Interviewer: The target is LolB, an outer-membrane lipoprotein from Halorhodospira halophila. The site spans several strands, their connecting loops and a helix.

The target sequence: CALLVPEDEREAQYEAFLEERAELRDWSVAGRAALRAEGEAVSLSLRWEQRGEVYTINLSGPFGAGAVRIEGQPGRVTLRDGAGQSATAQSPEELLAAQTGHQLPVTALRDWIVGRPADGLEVDELSLDRVGRPDRLEQAGWRVDFQGWTDVDGVDLPSRVDLTRGSTQMRVALSGWSRSDD

The starting minibinder, 72 residues long: HHFFFFFGLDPSKMDFLEFIIRAIRRAETFFRRRRRRSGGSRDELRRIAAEASRFLFNMLRGYLEYLERRAQ

A model of the two together, with the target as the first chain:
Amino acid sequence: CALLVPEDEREAQYEAFLEERAELRDWSVAGRAALRAEGEAVSLSLRWEQRGEVYTINLSGPFGAGAVRIEGQPGRVTLRDGAGQSATAQSPEELLAAQTGHQLPVTALRDWIVGRPADGLEVDELSLDRVGRPDRLEQAGWRVDFQGWTDVDGVDLPSRVDLTRGSTQMRVALSGWSRSDD
Amino acid sequence: HHFFFFFGLDPSKMDFLEFIIRAIRRAETFFRRRRRRSGGSRDELRRIAAEASRFLFNMLRGYLEYLERRAQ
């Protein structure tokens, strides 16, 4: 795990990068995701709001319907459609972690999308760019490539993240970040 | 369970992201087939889109229910 530029300088930059986003608990972002697996591909629009451990993700399908809303909190997720139907279940992150270990939990994606390694998972690979931000991260069999960054009120947040595991790929383009709220 | 087999989706044989991709593809196929038959009026297209979105909602709900049963 050798860094090619002065190692202590890059590590200090990375440590500051991590501290900066350790306190980033409230944010929102809009984006588009291109998903590919087993020869099939789709794209969708999303809006993601995170407030501490609670989140809301709105997904819009390719046919223009803003139809599915996912609301999550520790131990619980609620699914809603545009007609007011809802369904509640235990958090899929907890269920998937208990059963397989091979799937992308929403909790890990929460961390990756703001540019940090996922809590509770070993870091199998990490490379940094010239200013100490993650360039490539590998956790839980996923490769996460950070392809772009944007400044949001003094904090660098990803503008493009590519996730790959085997033949499964998710490429996310993010815009409209907002960090603070009341 | 049977809903998944009927539509060619088996959550026990794919990870979460793979299931989502396939569910969205089926909803898209449903929408496109119904659109072709409809003649294209604005109200009918909205109704077909709502049906496709409800289809996707039901697939996602079924997946969550599957995970809960497996955890018990």

Designer: All the structures and binding outcomes here are computed, not measured. Each round makes replacements in the binder and is compared with the current lead, the best design so far. Only improvements carry forward.

Interviewer: Do M14H, R25Y and R61D help or hurt binding?

Designer: They are predicted to hurt greatly. Binder R25 rests on target V42 and binder R61 on target A87, while binder M14 has no steady partner. The variant has no reliable placement, so contacts cannot explain the loss.

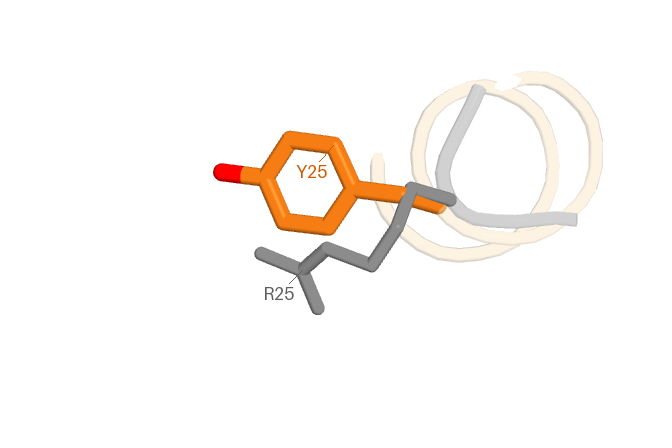
R25Y, with the old binder overlaid on the new pose, shows the old side chain gray and the new orange; target residues, otherwise blue, are too distant to appear. Here and below, any dashes link polar atoms that lie close in one sampled model; the text counts only contacts that most of the models share.

Interviewer: Hypothetically, would D15N, Y63A and R70T leave this binder worse at binding the target, or better?

Designer: Worse, by prediction. The original residues form a salt bridge with target R165, a hydrogen bond to target Q103 and a contact with target Q99, respectively. Removing them may loosen the interface, but the new pose is uncertain.

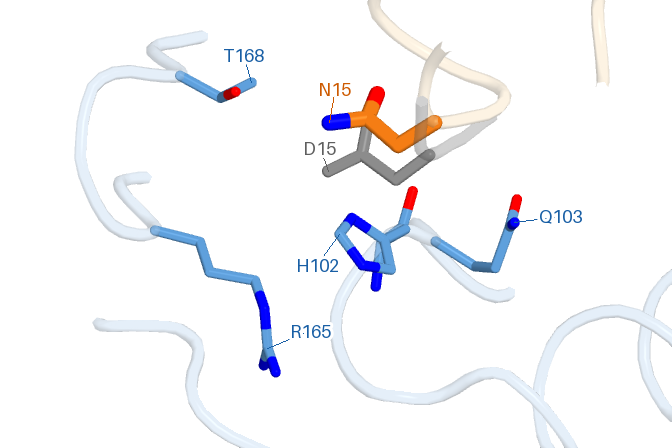
D15N with target H102, Q103, R165 and T168.

Interviewer: With L17M, A49E and A52M, would the binder hold more firmly?

Designer: No, about as firmly in the model. Binder residue 17 trades target W142 and M170 for L35 and L104, plausibly an even hydrophobic exchange. Binder E49 and M52 both lie against target F63.

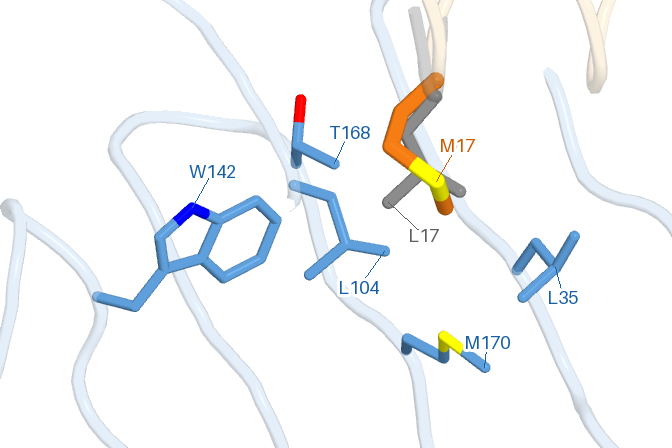
L17M with target L35, L104, W142, T168 and M170.

Interviewer: How do D15T, F57R and L67V change affinity?

Designer: They are predicted to lower it. Binder F57 covers target L79 to D81 and Q85 to A87, a surface that may suit a ring better than a charged chain. But the pose is unreliable, and the other replacements could contribute.

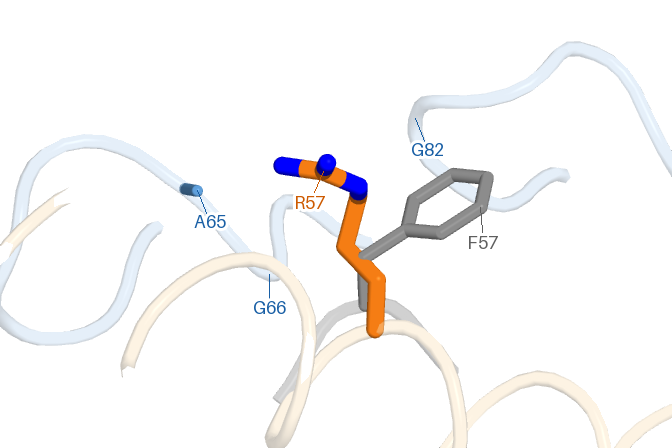
F57R, with the old binder overlaid on the new pose, near target A65, G66 and G82.

Interviewer: What would you expect from R22Q and R25K?

Designer: I expect roughly unchanged binding. Binder K25 swaps contact with target V42 for a salt bridge to E40, while binder residue 22 stays peripheral. Binder L17 loses target W142 and M170, perhaps offsetting the bridge.

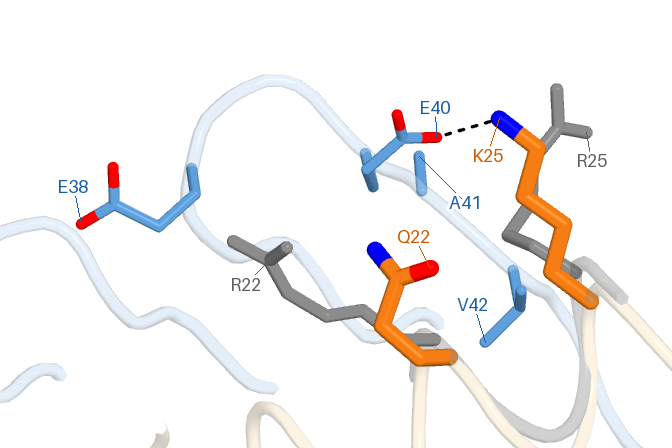
R25K and R22Q with target E38, E40, A41 and V42.

Interviewer: Do D15S, E18W and L67R help or hurt?

Designer: The prediction is that they hurt. Serine cannot keep the salt bridge to target R165, and arginine replaces a leucine nestled against target L95 and L96. Both are possible costs, though no dependable pose emerges.

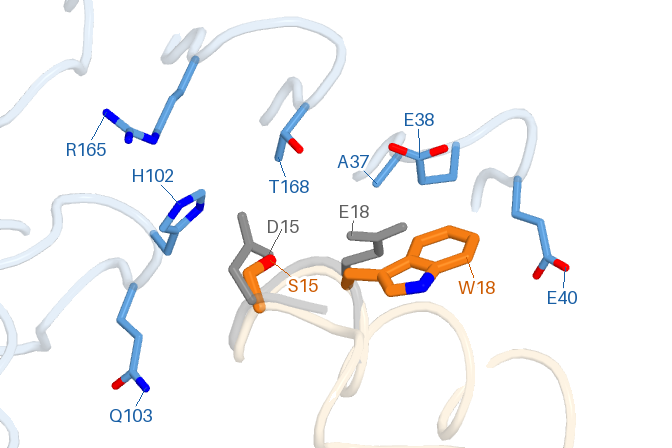
E18W and D15S with target A37, E38, Q103 and R165.

Interviewer: Would D15N with A27M give a worse binder or a better one?

Designer: Neither, as modelled. Binder N15 only grazes target R165, and binder residue 27 moves from target F63 to A65 and G66. The salt bridge looks dispensable here, though new contacts from binder F16 may compensate.

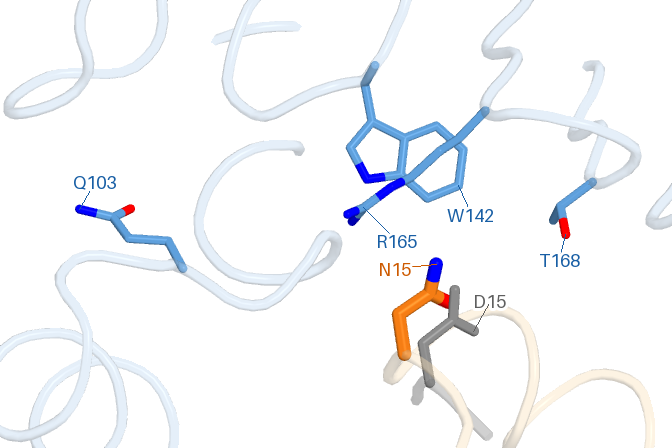
D15N with target Q103, W142, R165 and T168.

Interviewer: Would R25K, S41G and A52S give a firmer hold?

Designer: Yes, a firmer hold is predicted, and this becomes the current lead. Binder K25 keeps target V42 and hydrogen-bonds to the backbone of target A41. Binder S52 gives up target F63 for a hydrogen bond to the backbone of G66; a small hydroxyl may suit that loop. Binder residue 41 has no steady contact either way. No replacement earns the credit alone.

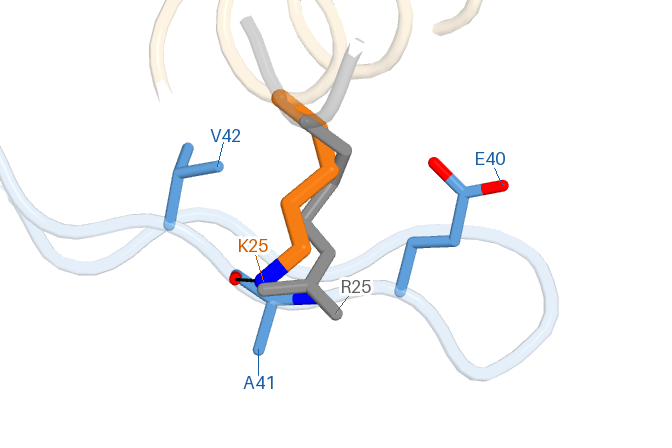
R25K with target E40, A41 and V42.

Interviewer: What do I21V, K25R and L67A do to affinity?

Designer: Predicted affinity hardly moves. Binder R25 gains salt bridges to target E38 and E40. Shortening the other two side chains gives up target R36, A37, L95 and L96, so the effects may cancel.

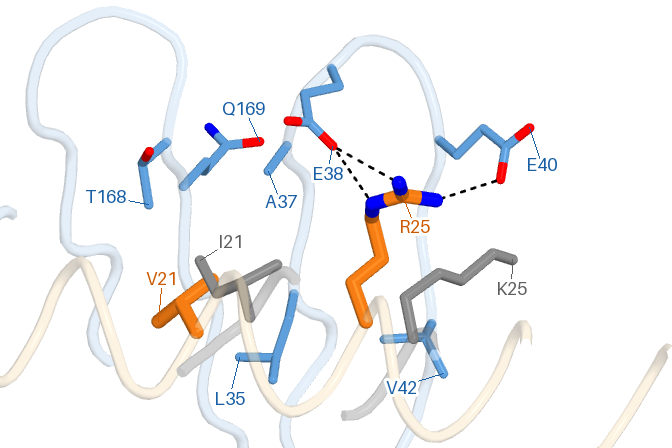
I21V and K25R with target L35, A37, E38, E40 and V42.

Interviewer: What should we expect from F16T, K25F and L64I?

Designer: Expect slightly stronger binding, making this the current lead. Binder T16 touches target V106 instead of P92 and L96, binder F25 spreads over target A37, E40 and V42, and binder I64 retains only target L79. These contacts don't clearly explain the gain.

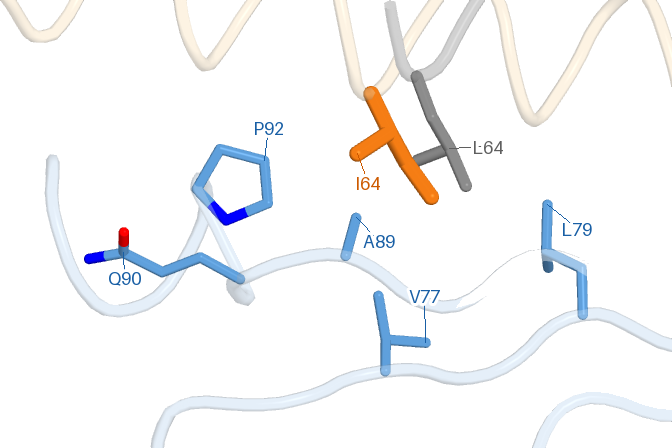
L64I with target V77, L79, A89 and P92.

Interviewer: Do F25I and E28Y help or hurt?

Designer: They help in the prediction, and both carry forward. Binder E28 touches target V42 and A65. Tyrosine adds target L44, G61 and G66, plus hydrogen bonds to the backbone of G61 and A65. Its ring and hydroxyl plausibly suit hydrophobic strands beside a loop. Binder I25 also reaches target L35 and R36, so the credit may be shared.

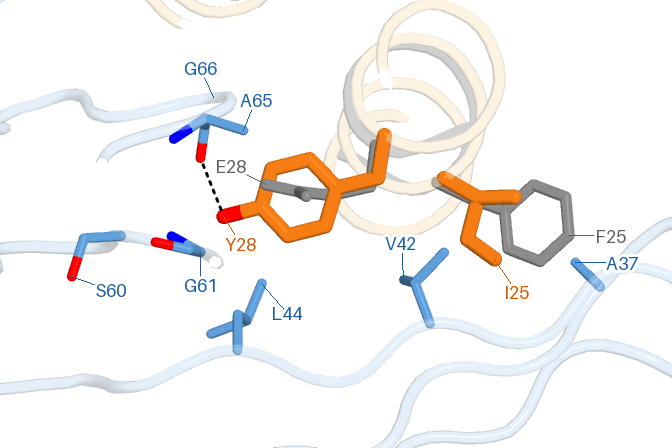
F25I and E28Y with target A37, V42, L44, G61 and A65.

Interviewer: Would L17I, A49H and S53F leave the binder worse at holding the target, or better?

Designer: Worse, in the prediction. Binder S53 hydrogen-bonds to the backbone of target G64, G66 and A67. Phenylalanine touches more surface, including target L44 and L59, but loses those bonds. The loop may prefer a polar partner, although the other two replacements also rearrange contacts.

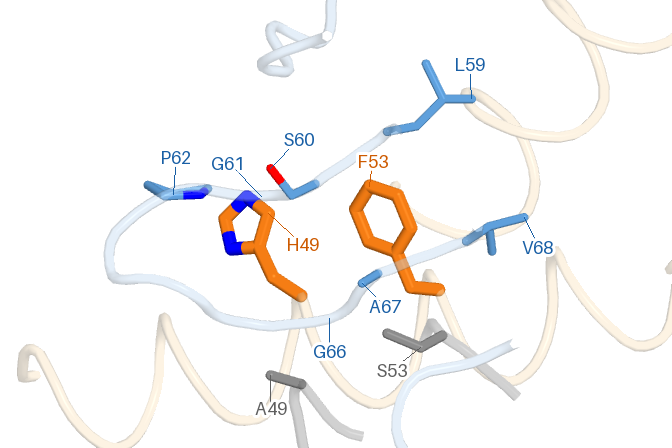
S53F and A49H with target L59, P62, G66, A67 and V68.

Interviewer: With I24A, Y28E and E68Q, is the grip firmer?

Designer: No, the modelled grip is similar. Binder A24 recedes from target L35 and L44, while binder residues 28 and 68 lose their hydrogen bonds to the target backbone. The contacts don't explain why this costs so little.

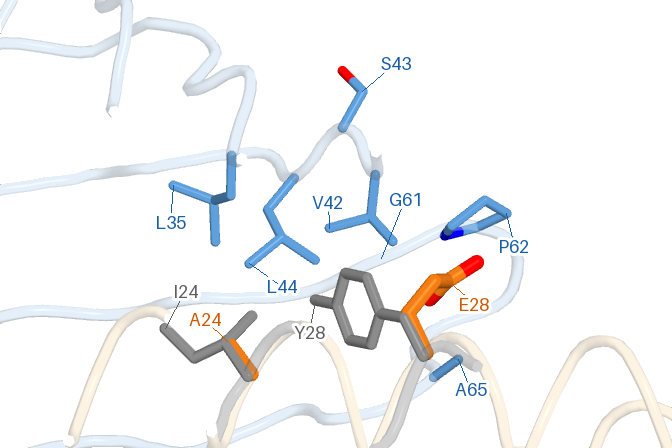
Y28E and I24A with target L35, V42, L44, G61 and P62.

Interviewer: How do I24F and S53R affect affinity?

Designer: Computed affinity stays about level. Binder F24 extends beyond target L35 and L44 to L59 and V68. Binder R53 still lies along the loop but hydrogen-bonds only to target G64. Extra packing may balance the lost bonds.

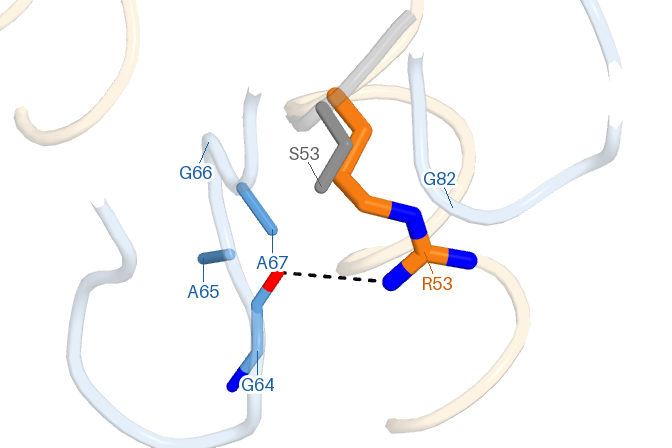
S53R with target G64, A65, G66, A67 and G82.

Interviewer: What would you expect from I25R and Y28E?

Designer: Expect much weaker binding. Binder R25 gains salt bridges to target E38 and E40 but leaves L35 and R36, and binder E28 lacks tyrosine's bonds to the loop. Arginine at 25 and Y28E each appear in a neutral round, so the combination may be the trouble.

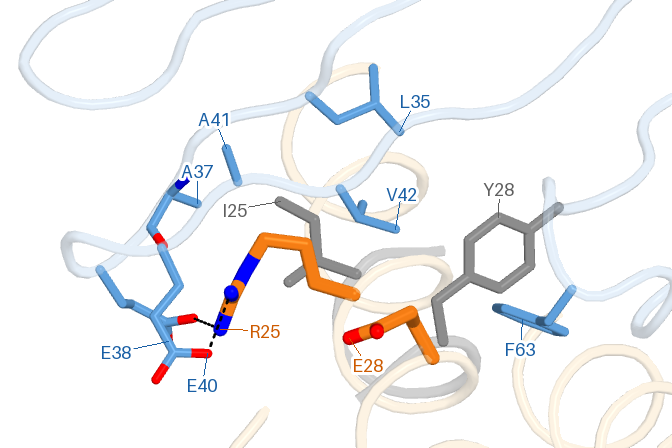
I25R and Y28E with target L35, E38, E40, V42 and F63.

Interviewer: Do R22K and I25K help or hurt?

Designer: They are predicted to help, and this becomes the current lead. Both lysines rest against target E40, giving up the arginine's salt bridge to target E38 and the isoleucine's contact with L35. The pose shifts, bringing binder L17 onto target T168 and M170. Lysine suits an acidic neighborhood, but neither forms a salt bridge, so the repositioning may matter more.

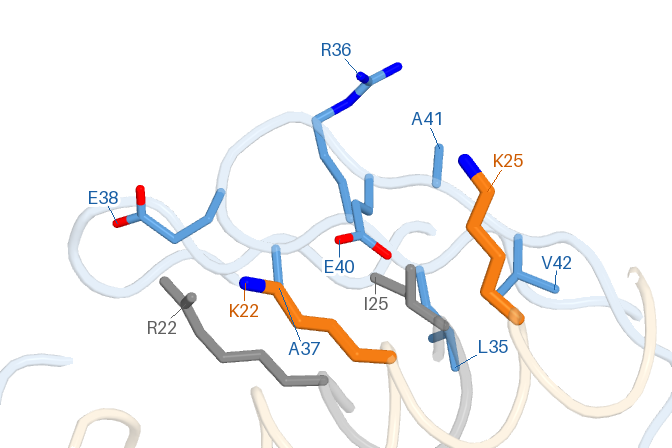
I25K and R22K with target L35, A37, E38 and E40.

Interviewer: Suppose the binder carries I20F, R34K and L67A. Is it worse at binding the target, or better?

Designer: Neither, by prediction. Binder F20 newly reaches target L59 and I70, while binder A67 trades target L95 and Q99 for L96. Binder residue 34 remains without a steady partner.

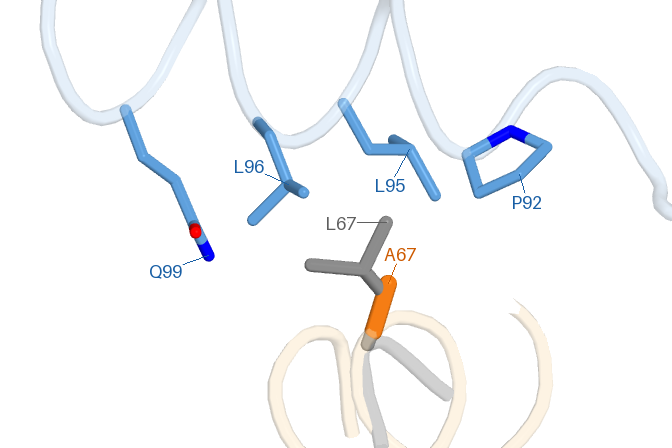
L67A with target P92, L95, L96 and Q99.

Interviewer: Would I20F with L45I hold more firmly?

Designer: No, less firmly in the model. Neither original residue has a steady target contact; now binder F20 meets target I70 and binder I45 meets target F63. But the pose shifts and binder L17 leaves target T168 and M170, which may outweigh the additions.

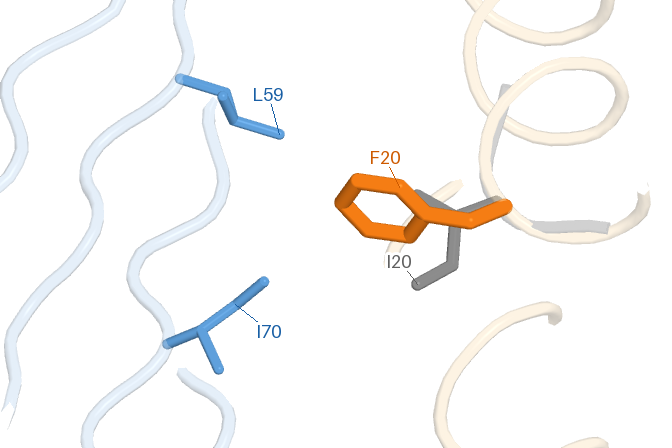
I20F, with the old binder overlaid on the new pose, near target L59 and I70.

Interviewer: How do R61I, L67V and A71L change affinity?

Designer: They sharply lower predicted affinity. Binder I61 adds target L79, binder L71 reaches target E94 and A98, and binder V67 loses target Q99. Farther off, binder K22 and R26 lose target E40. The extra hydrophobic contact may come at the expense of the overall fit.

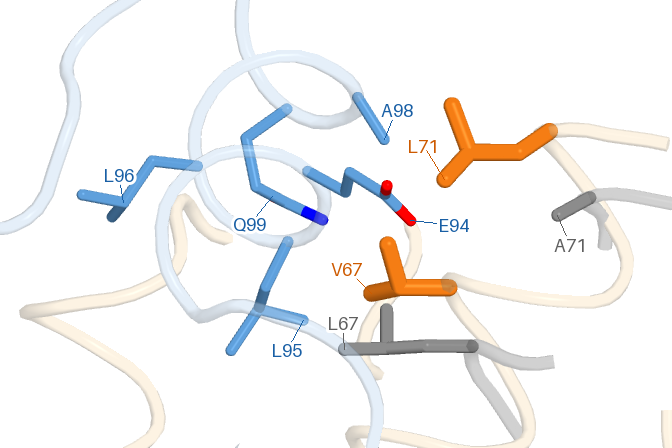
L67V and A71L with target E94, L95, A98 and Q99.

Interviewer: Which design is best overall?

Designer: The one from the R22K and I25K round. It differs from the start by F16T, R22K, R25K, E28Y, S41G, A52S and L64I, and is predicted to bind far better, with a confidently modelled interface.

Its sequence: HHFFFFFGLDPSKMDTLEFIIKAIKRAYTFFRRRRRRSGGGRDELRRIAAESSRFLFNMLRGYIEYLERRAQ

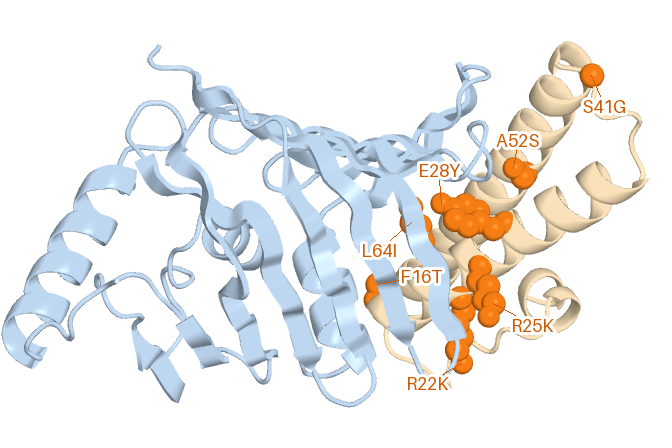
The final complex, with the target pale blue, the binder pale orange and side chains that differ from the start as orange spheres.

Interviewer: What does this target want from a binder?

Designer: On the binder's second helix, the predictions favor hydrophobic side chains at 17 and 21, facing target W142, M170 and L35. They favor positive residues at 22, 25 and 26 near target E40, though binder position 25 also accepts hydrophobic ones. Tyrosine at binder 28 can span target V42, L44 and the neighboring loop, whose backbone pairs with small polar residues at binder 52 and 53. On the third helix, the favored design keeps aromatic F57 and aliphatic L60 and I64 around target L79.

The predictions discourage combining arginine at binder 25 with glutamate at 28 in the improved design. Phenylalanine at 53, arginine at 57 and replacements of binder R61 also appear only in variants predicted to be weaker, though never alone. Above all, the predictions caution against adding hydrophobic contact where it displaces hydrogen bonds or unsettles the rest of the interface.